A lone tryptophan, set in a loop beside a proline, was the only aromatic residue at this site on a luciferase domain-containing protein from Actinoallomurus. Most of the remaining surface was helical, with leucines, valines and alanines interspersed among serines, glutamines and basic side chains.

The target sequence: MKTLDQSTGSLAGRLTAQLDAWPAVRAGRAGCGVGTGFSPAQRVEAQIVHLHGGDEAELHLTRPVIARLGDALLKSGRVAVTPGGDWVRVRLDTESDVALVMSLASVALQANGSSGTAGQNASISPCHAGSSG

The starting design, a minibinder of 69 residues: MSEEEIESEEERQYMQNFLEMILSSKSGKKTFIKLLIKLYKYFKETSPGMNPEIFAEAEEKLEELEKRQ

Predicted starting complex, target first:
Amino acid sequence: MKTLDQSTGSLAGRLTAQLDAWPAVRAGRAGCGVGTGFSPAQRVEAQIVHLHGGDEAELHLTRPVIARLGDALLKSGRVAVTPGGDWVRVRLDTESDVALVMSLASVALQANGSSGTAGQNASISPCHAGSSG
Amino acid sequence: MSEEEIESEEERQYMQNFLEMILSSKSGKKTFIKLLIKLYKYFKETSPGMNPEIFAEAEEKLEELEKRQ
Repeated sequence: MKTLDQSTGSLAGRLTAQLDAWPAVRAGRAGCGVGTGFSPAQRVEAQIVHLHGGDEAELHLTRPVIARLGDALLKSGRVAVTPGGDWVRVRLDTESDVALVMSLASVALQANGSSGTAGQNASISPCHAGSSG
Repeated sequence: MSEEEIESEEERQYMQNFLEMILSSKSGKKTFIKLLIKLYKYFKETSPGMNPEIFAEAEEKLEELEKRQ
């Protein structure tokens, strides 16, 4: 008896495949140049999900959404929140983490896709802060 | 391709993904179920025109998860 196959790709690969199948988002190169970023299809320069090739997804939930979800994010033990930040991180350890990221991506899409120009302050993802050319 | 049709498709996709997450979680810790409830309420508040049958199904599954804890 052998263990169940580790899926043929990483959990990040599964997440990428699911996001690629989703017409509301568009895949591209992460703005920092490392890995994959996903944007609302209507605002391709406003990436809301980053995968840098590791087992961690970064999602732009925005500060109002993070405040709304509040302690539930932290107490879940599944979502890392940087104080003062508007991106969150989810480690991809199990298949349920992939499903969690898909739901959070939907929240991020709603929070970012309905924003007008006035609501589109450039929120710098963690990877953009380290990107210098 | 109206903006209303795009929003309706996105809402349907969200609820399908959310139900998949609930169904794939055969049992969940109390703290994770609380996060799921918060995500559901946030989405419901931001998507008021959505099909109520889909909301009712998600609520039923969340109640089942809570009772199993």

The binder met the target with two helices. On the first, Tyr14, Asn17 and Met21 lay along the target's stretch from Ala99 to Ser106. The second presented Thr31, Phe32, Leu35, Lys38, Leu39, Tyr42 and Glu45 to the target's segments from Val65 to Arg78 and from Leu100 to Val107. Each variant was made from the running best and compared with it. Every gain, loss and tie described here, like every structure, was estimated by computation and not measured.

Methionine in place of Phe43, on the binder's second helix, was superior by the score. The phenylalanine had only grazed the target's Gln110, whereas the methionine settled against Ser106, Val107 and Gln110. A flexible, unbranched chain probably followed this surface better than a rigid ring could. Elsewhere, the binder's Gln13 reached the target's Pro23, and the binder's Tyr14 gained packing against target Trp22 and a hydrogen bond to Gln110. This variant became the running best.

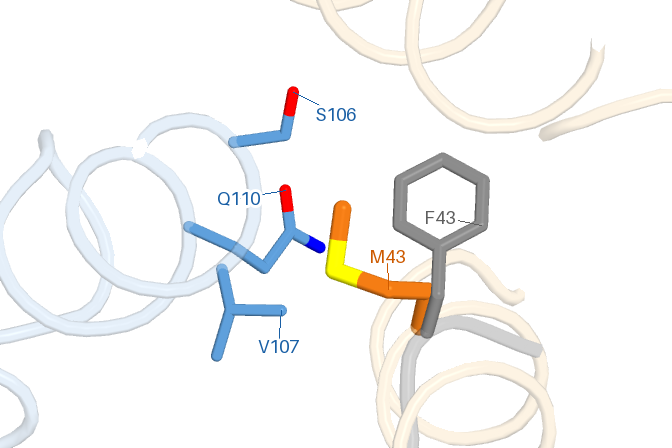
Methionine (orange) in place of the binder's Phe43 (gray), with the target's Ser106, Val107 and Gln110 in blue. In every panel, a dashed line is a polar contact in that particular model; only those that persist from model to model count as bonds in the text.

Leucine in place of Met15, on the first helix, gave an inferior variant. The methionine had brushed the target's Gln110, while the shorter, branched leucine found no lasting contact. Packing of the binder's Glu10 and Gln13 on the target's Ala24 and Pro23 also disappeared, suggesting that this peripheral position influenced how the helix lay. Met15 stayed.

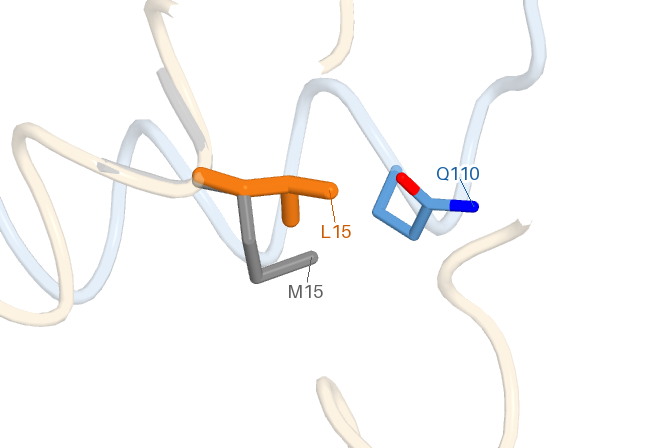
Leucine in place of the binder's Met15, shown with the target's Gln110.

Serine in place of Gln13, together with glutamine in place of Glu45, left the design about level by the score. On the first helix, the smaller serine still rested on the target's Pro23. On the second, the salt bridge to the target's Arg68 became a hydrogen bond. A neutral partner for that arginine therefore seemed acceptable, although the paired edits could have offset each other. Neither was carried forward.

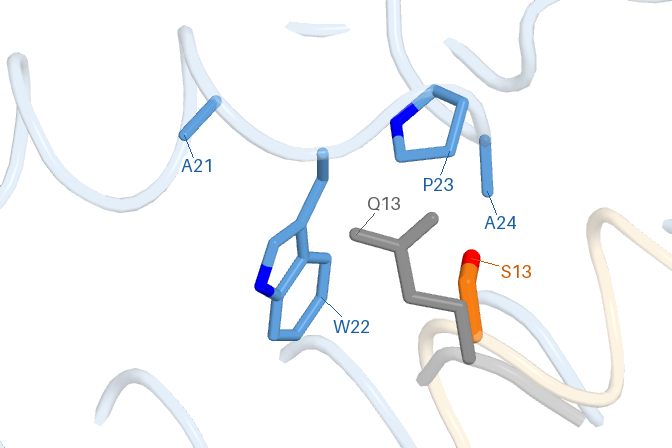
Serine in place of the binder's Gln13, with the target's Ala21, Trp22, Pro23 and Ala24.

With lysine in place of Glu45, the design was far inferior by the score. The edit put a positive charge next to the target's Arg68, where there had been a salt bridge, and repulsion was the likely cause of the drop. The disturbance also spread: the binder's Tyr14, Lys38 and Tyr42 lost their packing against the target's Trp22, Leu69 and Gln110, respectively. The running best kept its glutamate.

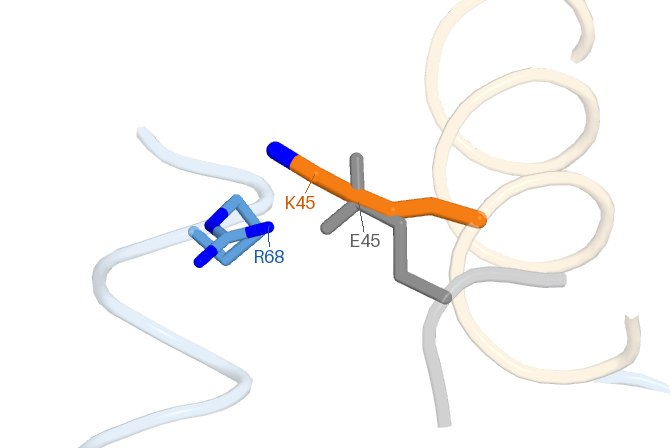
Lysine in place of the binder's Glu45, beside the target's Arg68.

Asparagine in place of Glu11, on the first helix, proved inferior and was dropped. Neither side chain held a stable contact with the target. Further along the helix, the binder's Asn17, Met21 and Ser24 gained contacts with the target's Ser106, Leu100 and Ser96, but the binder's Glu10, Gln13 and Tyr14 gave up packing on the target's tryptophan loop. The helix may have shifted, though nothing at the edited position showed why.

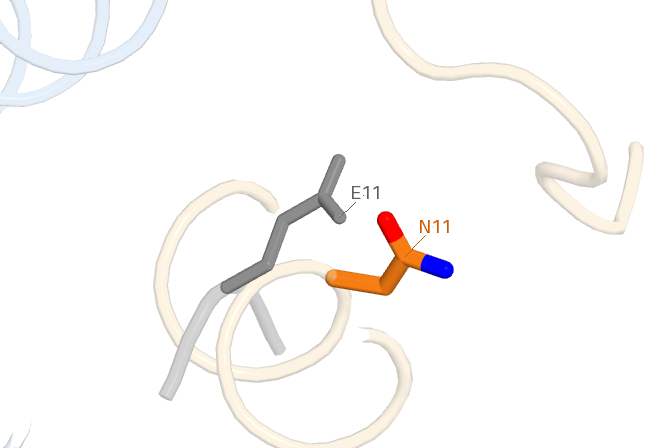
Asparagine in place of the binder's Glu11, with the old binder laid onto the new pose and no target residue near enough to draw.

Tryptophan in place of Leu39, in the middle of the second helix, was inferior by a wide margin. The leucine had nestled among the target's Leu69, Leu104 and Val107, whereas the variant could not be placed on the target with confidence. The bulky indole was probably too large for a hydrophobic space that a leucine already filled. Leu39 was retained.

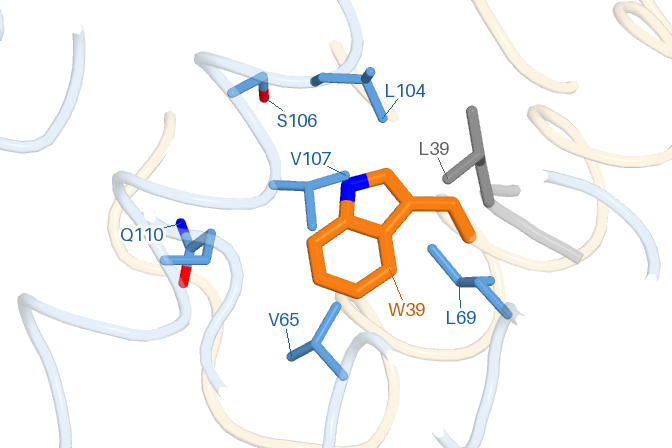
Tryptophan in place of the binder's Leu39, with the target's Val65, Leu69, Leu104, Ser106, Val107 and Gln110.

Histidine in place of Met21, on the first helix, produced a variant superior by the score. The methionine had lain against the target's Ala99 and Met102. The histidine kept the Ala99 contact and both packed against and hydrogen-bonded to the target's Ser103. A ring bearing polar nitrogens plausibly suited a patch that offered a hydroxyl alongside nonpolar surface. His21 joined Met43 in the running best.

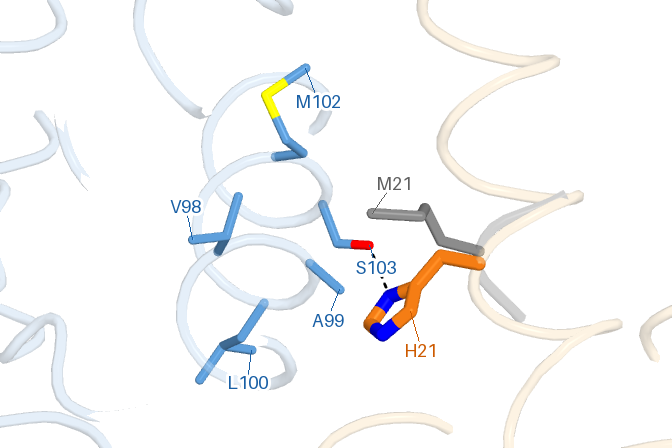
Histidine in place of the binder's Met21, with the target's Val98, Ala99, Leu100, Met102 and Ser103.

Glutamate in place of Lys41 and proline in place of Glu45, made together on the second helix, were far inferior by the score. The lysine had been in marginal contact with the target's Arg68, and Glu45 had formed the salt bridge to it. No reliable arrangement of the complex emerged afterward. Proline removed the bridging carboxylate and, lacking a backbone amide hydrogen, may have distorted the helix, but its effect could not be separated from the charge reversal at position 41. Both edits were discarded.

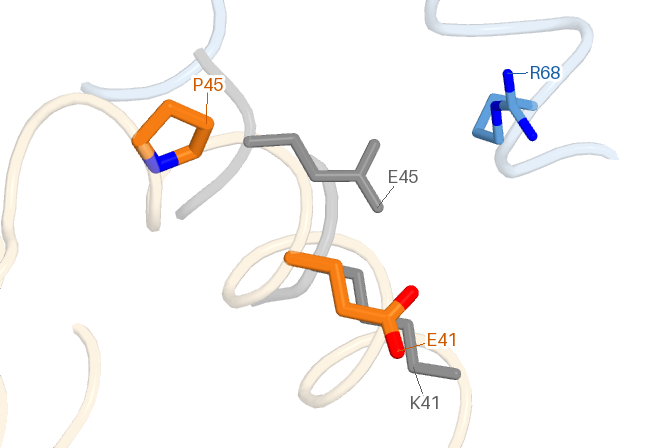
Proline in place of the binder's Glu45 and glutamate in place of its Lys41, with the target's Arg68.

Aspartate in place of Glu45 made no appreciable difference to the score. The shorter acid preserved the salt bridge with the target's Arg68 and also packed against it. Arginine's long, flexible side chain could presumably meet a carboxylate at either distance, so charge appeared to matter more here than length. The running best was unchanged.

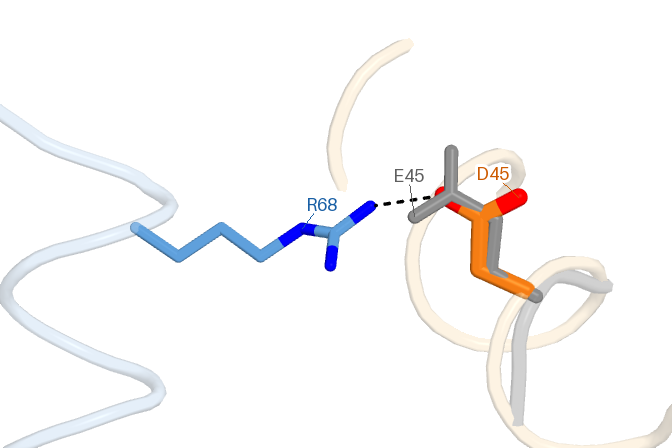
Aspartate in place of the binder's Glu45, beside the target's Arg68.

Aspartate in place of His21 left the design far inferior. The histidine had packed against the target's Ala99 and Ser103 and hydrogen-bonded to the serine, but with aspartate the binder's position became uncertain. A short, charged side chain probably paid heavily for shedding water at this partly nonpolar patch, while supplying little of the packing that methionine or histidine had offered. His21 remained.

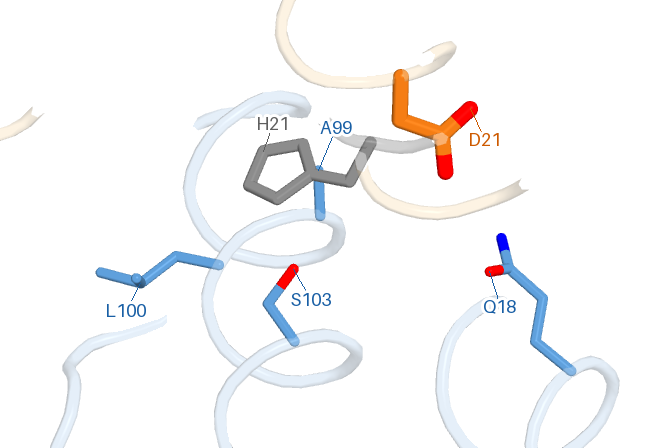
Aspartate in place of the binder's His21, laid onto the earlier design's pose, with the target's Gln18, Ala99, Leu100 and Ser103.

A variant with phenylalanine in place of Ser25, in the loop between the binder's first two helices, was superior by the score. Neither residue touched the target consistently in this comparison, so the contacts did not account for the gain. The ring might have helped to organize the turn between the helices, but that was conjecture. Phe25 was carried forward.

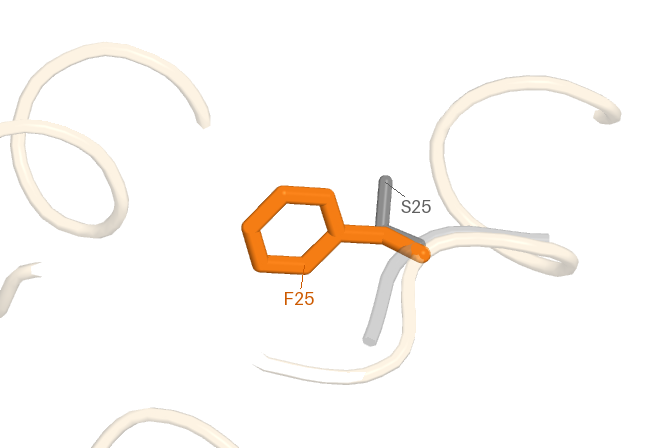
Phenylalanine in place of the binder's Ser25, with no target residue close enough to be drawn.

Asparagine in place of Glu7 scored on a par with the running best. This position, early in the first helix, had no persistent contact with the target before or after the edit, which was consistent with its charge mattering little. The edit was not adopted.

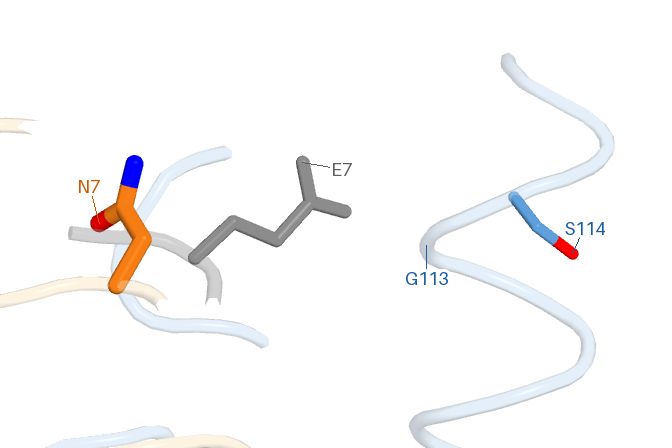
Asparagine in place of the binder's Glu7, with the target's Gly113 and Ser114.

Methionine in place of Gln13 left the score essentially unchanged. The glutamine had leaned on the target's Pro23, and the methionine extended that contact to Trp22. Although methionine often packs well against aromatic rings, the added contact brought no evident benefit. Together with the earlier serine, this suggested a tolerant position at the rim of the interface. Gln13 stayed.

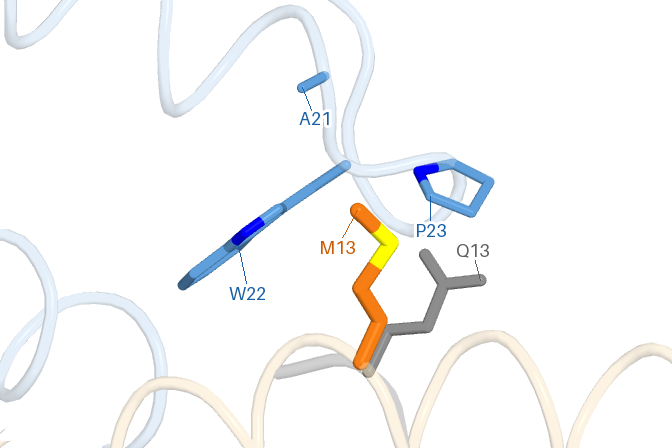
Methionine in place of the binder's Gln13, with the target's Ala21, Trp22 and Pro23.

Valine in place of Leu35, on the second helix, was inferior by the score. The leucine had spanned the target's Ala72, Leu73 and Ser76, and the valine fell short of the serine. The first helix rearranged as well: its Glu10 and Gln13 left the target's tryptophan loop, its Ile6 and Glu10 met target Gln42, and its Asn17 hydrogen-bonded to the backbone of target Met102. Valine's shorter reach and weaker preference for helices could both have contributed. Leu35 was kept.

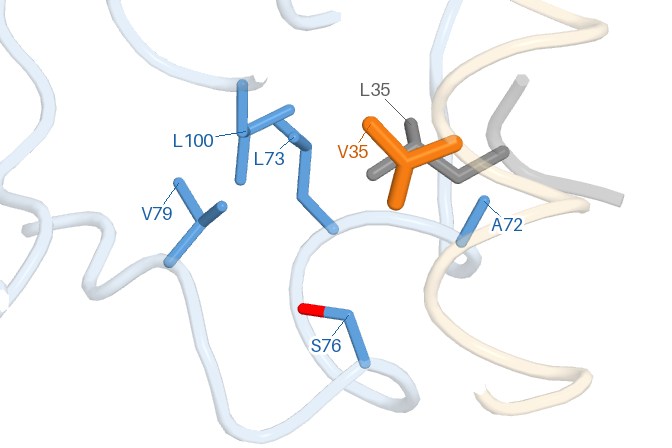
Valine in place of the binder's Leu35, with the target's Ala72, Leu73, Ser76, Val79 and Leu100.

Serine in place of Thr46, at the end of the second helix, roughly tied with the running best. Both residues packed against the target's Gln110 and made the same hydrogen bonds to it, including a backbone one. The threonine's methyl group thus appeared dispensable. The running best continued with Thr46.

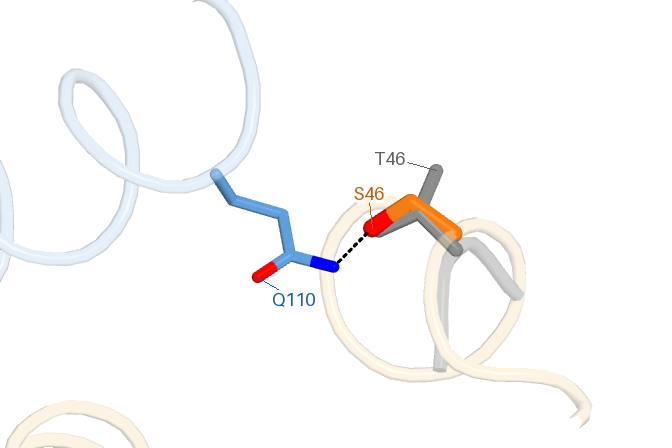
Serine in place of the binder's Thr46, beside the target's Gln110.

Leucine in place of Glu10 and lysine in place of Ser24, both on the first helix, were together superior by the score. The glutamate had packed against the target's Pro23 and Ala24, whereas the leucine merely skimmed Gln42. The lysine came lightly against the target's Gln18 and Ala99, where the serine had made no regular contact.

The more substantial changes lay between the edits. The binder's Asn17 gained hydrogen bonds to the target's Ser106 and Met102 backbone, and the backbone of binder Phe18 bonded to that same serine. In exchange, the binder's Gln13 left target Pro23, and the binder's Tyr14 lost its packing on target Ser106 and its hydrogen bond to Gln110. A reseated helix may have explained the gain, but neither edit could be credited alone. Both entered the running best.

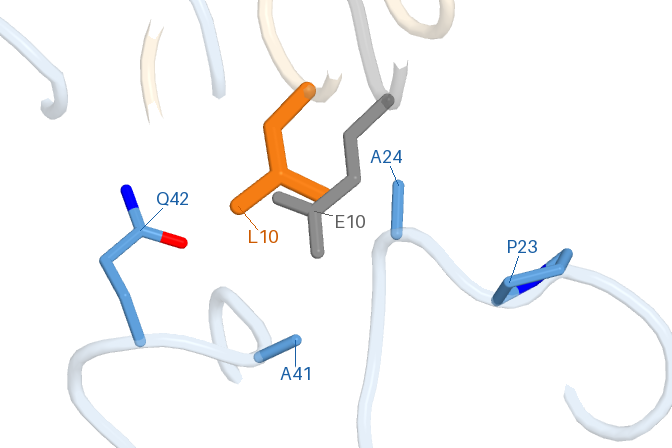
Leucine in place of the binder's Glu10, with the target's Pro23, Ala24, Ala41 and Gln42.

Serine in place of Thr31, near the start of the second helix, came out inferior. It kept the hydrogen bond to the backbone of the target's Lys75 but lost the packing against that residue, which probably depended on the threonine's methyl group. On the first helix, Leu10 and Gln13 moved onto the target's Pro23, Tyr14 traded target Ala24 for Ser106, and the binder's Asn17 lost its hydrogen bonds to target Met102 and Ser106. Thr31 was retained.

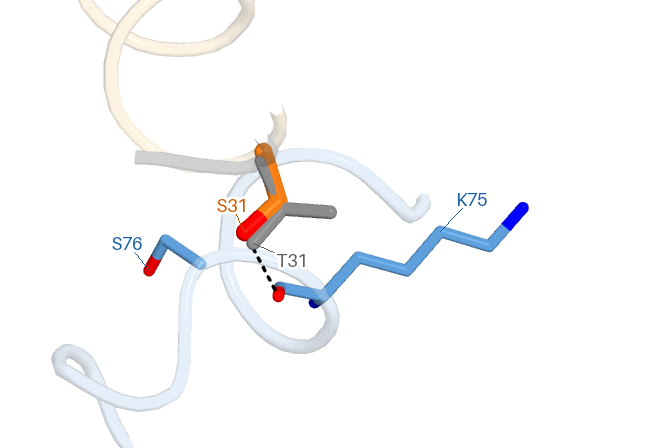
Serine in place of the binder's Thr31, with the target's Lys75 and Ser76.

The best design overall carried leucine in place of Glu10, histidine in place of Met21, lysine in place of Ser24, phenylalanine in place of Ser25 and methionine in place of Phe43. It was far superior to the start by the score, and its interface was predicted with confidence.

Its sequence: MSEEEIESELERQYMQNFLEHILKFKSGKKTFIKLLIKLYKYMKETSPGMNPEIFAEAEEKLEELEKRQ

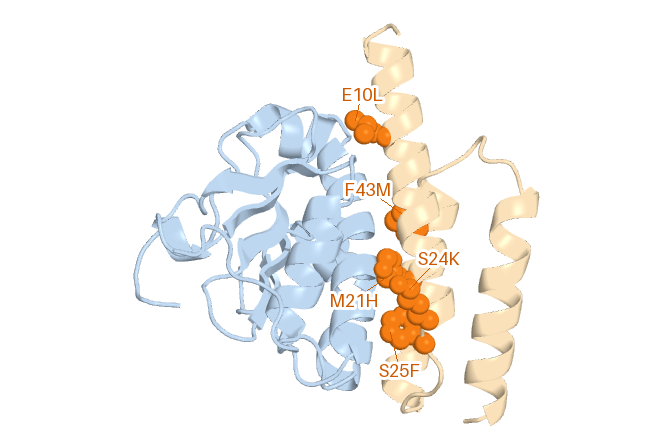
The whole final complex, with the target in pale blue, the binder in pale orange and the side chains that differ from the start as orange spheres.

In this complex, the binder's His21 hydrogen-bonded to the target's Gln18 and lay against Ala99 and Met102, so its earlier bond to Ser103 was not a fixed feature. The binder's Phe25 now rested on the target's Ala99 and Leu100, a possible clue to its earlier benefit. The binder's Tyr14, Phe18, Phe32 and Tyr42 also packed against the target, though no edit tested them.

Overall, the predictions favored a hydrophobic center of closely matched size on the binder's second helix: leucine at 35 to reach across the target's Ala72, Leu73 and Ser76, leucine at 39 against target Leu69 and Leu104, and flexible methionine at 43 beside target Val107 and Gln110. Around it they favored threonine at 31 for the target's Lys75, a small hydroxyl-bearing residue at 46 for the target's Gln110, and either acid, or possibly glutamine, at 45 for the target's Arg68. On the first helix and the following loop, they preferred histidine at 21, able both to pack and to hydrogen-bond, phenylalanine at 25, and the pairing of Leu10 with Lys24, while positions 7 and 13 tolerated the edits tried. They ran against shrinking Thr31 or Leu35, and against asparagine at 11 or leucine at 15, despite how little those last positions touched the target. The edits most worth avoiding, for predicted binding, were tryptophan at 39, aspartate at 21, lysine at 45, and proline at 45 combined with glutamate at 41.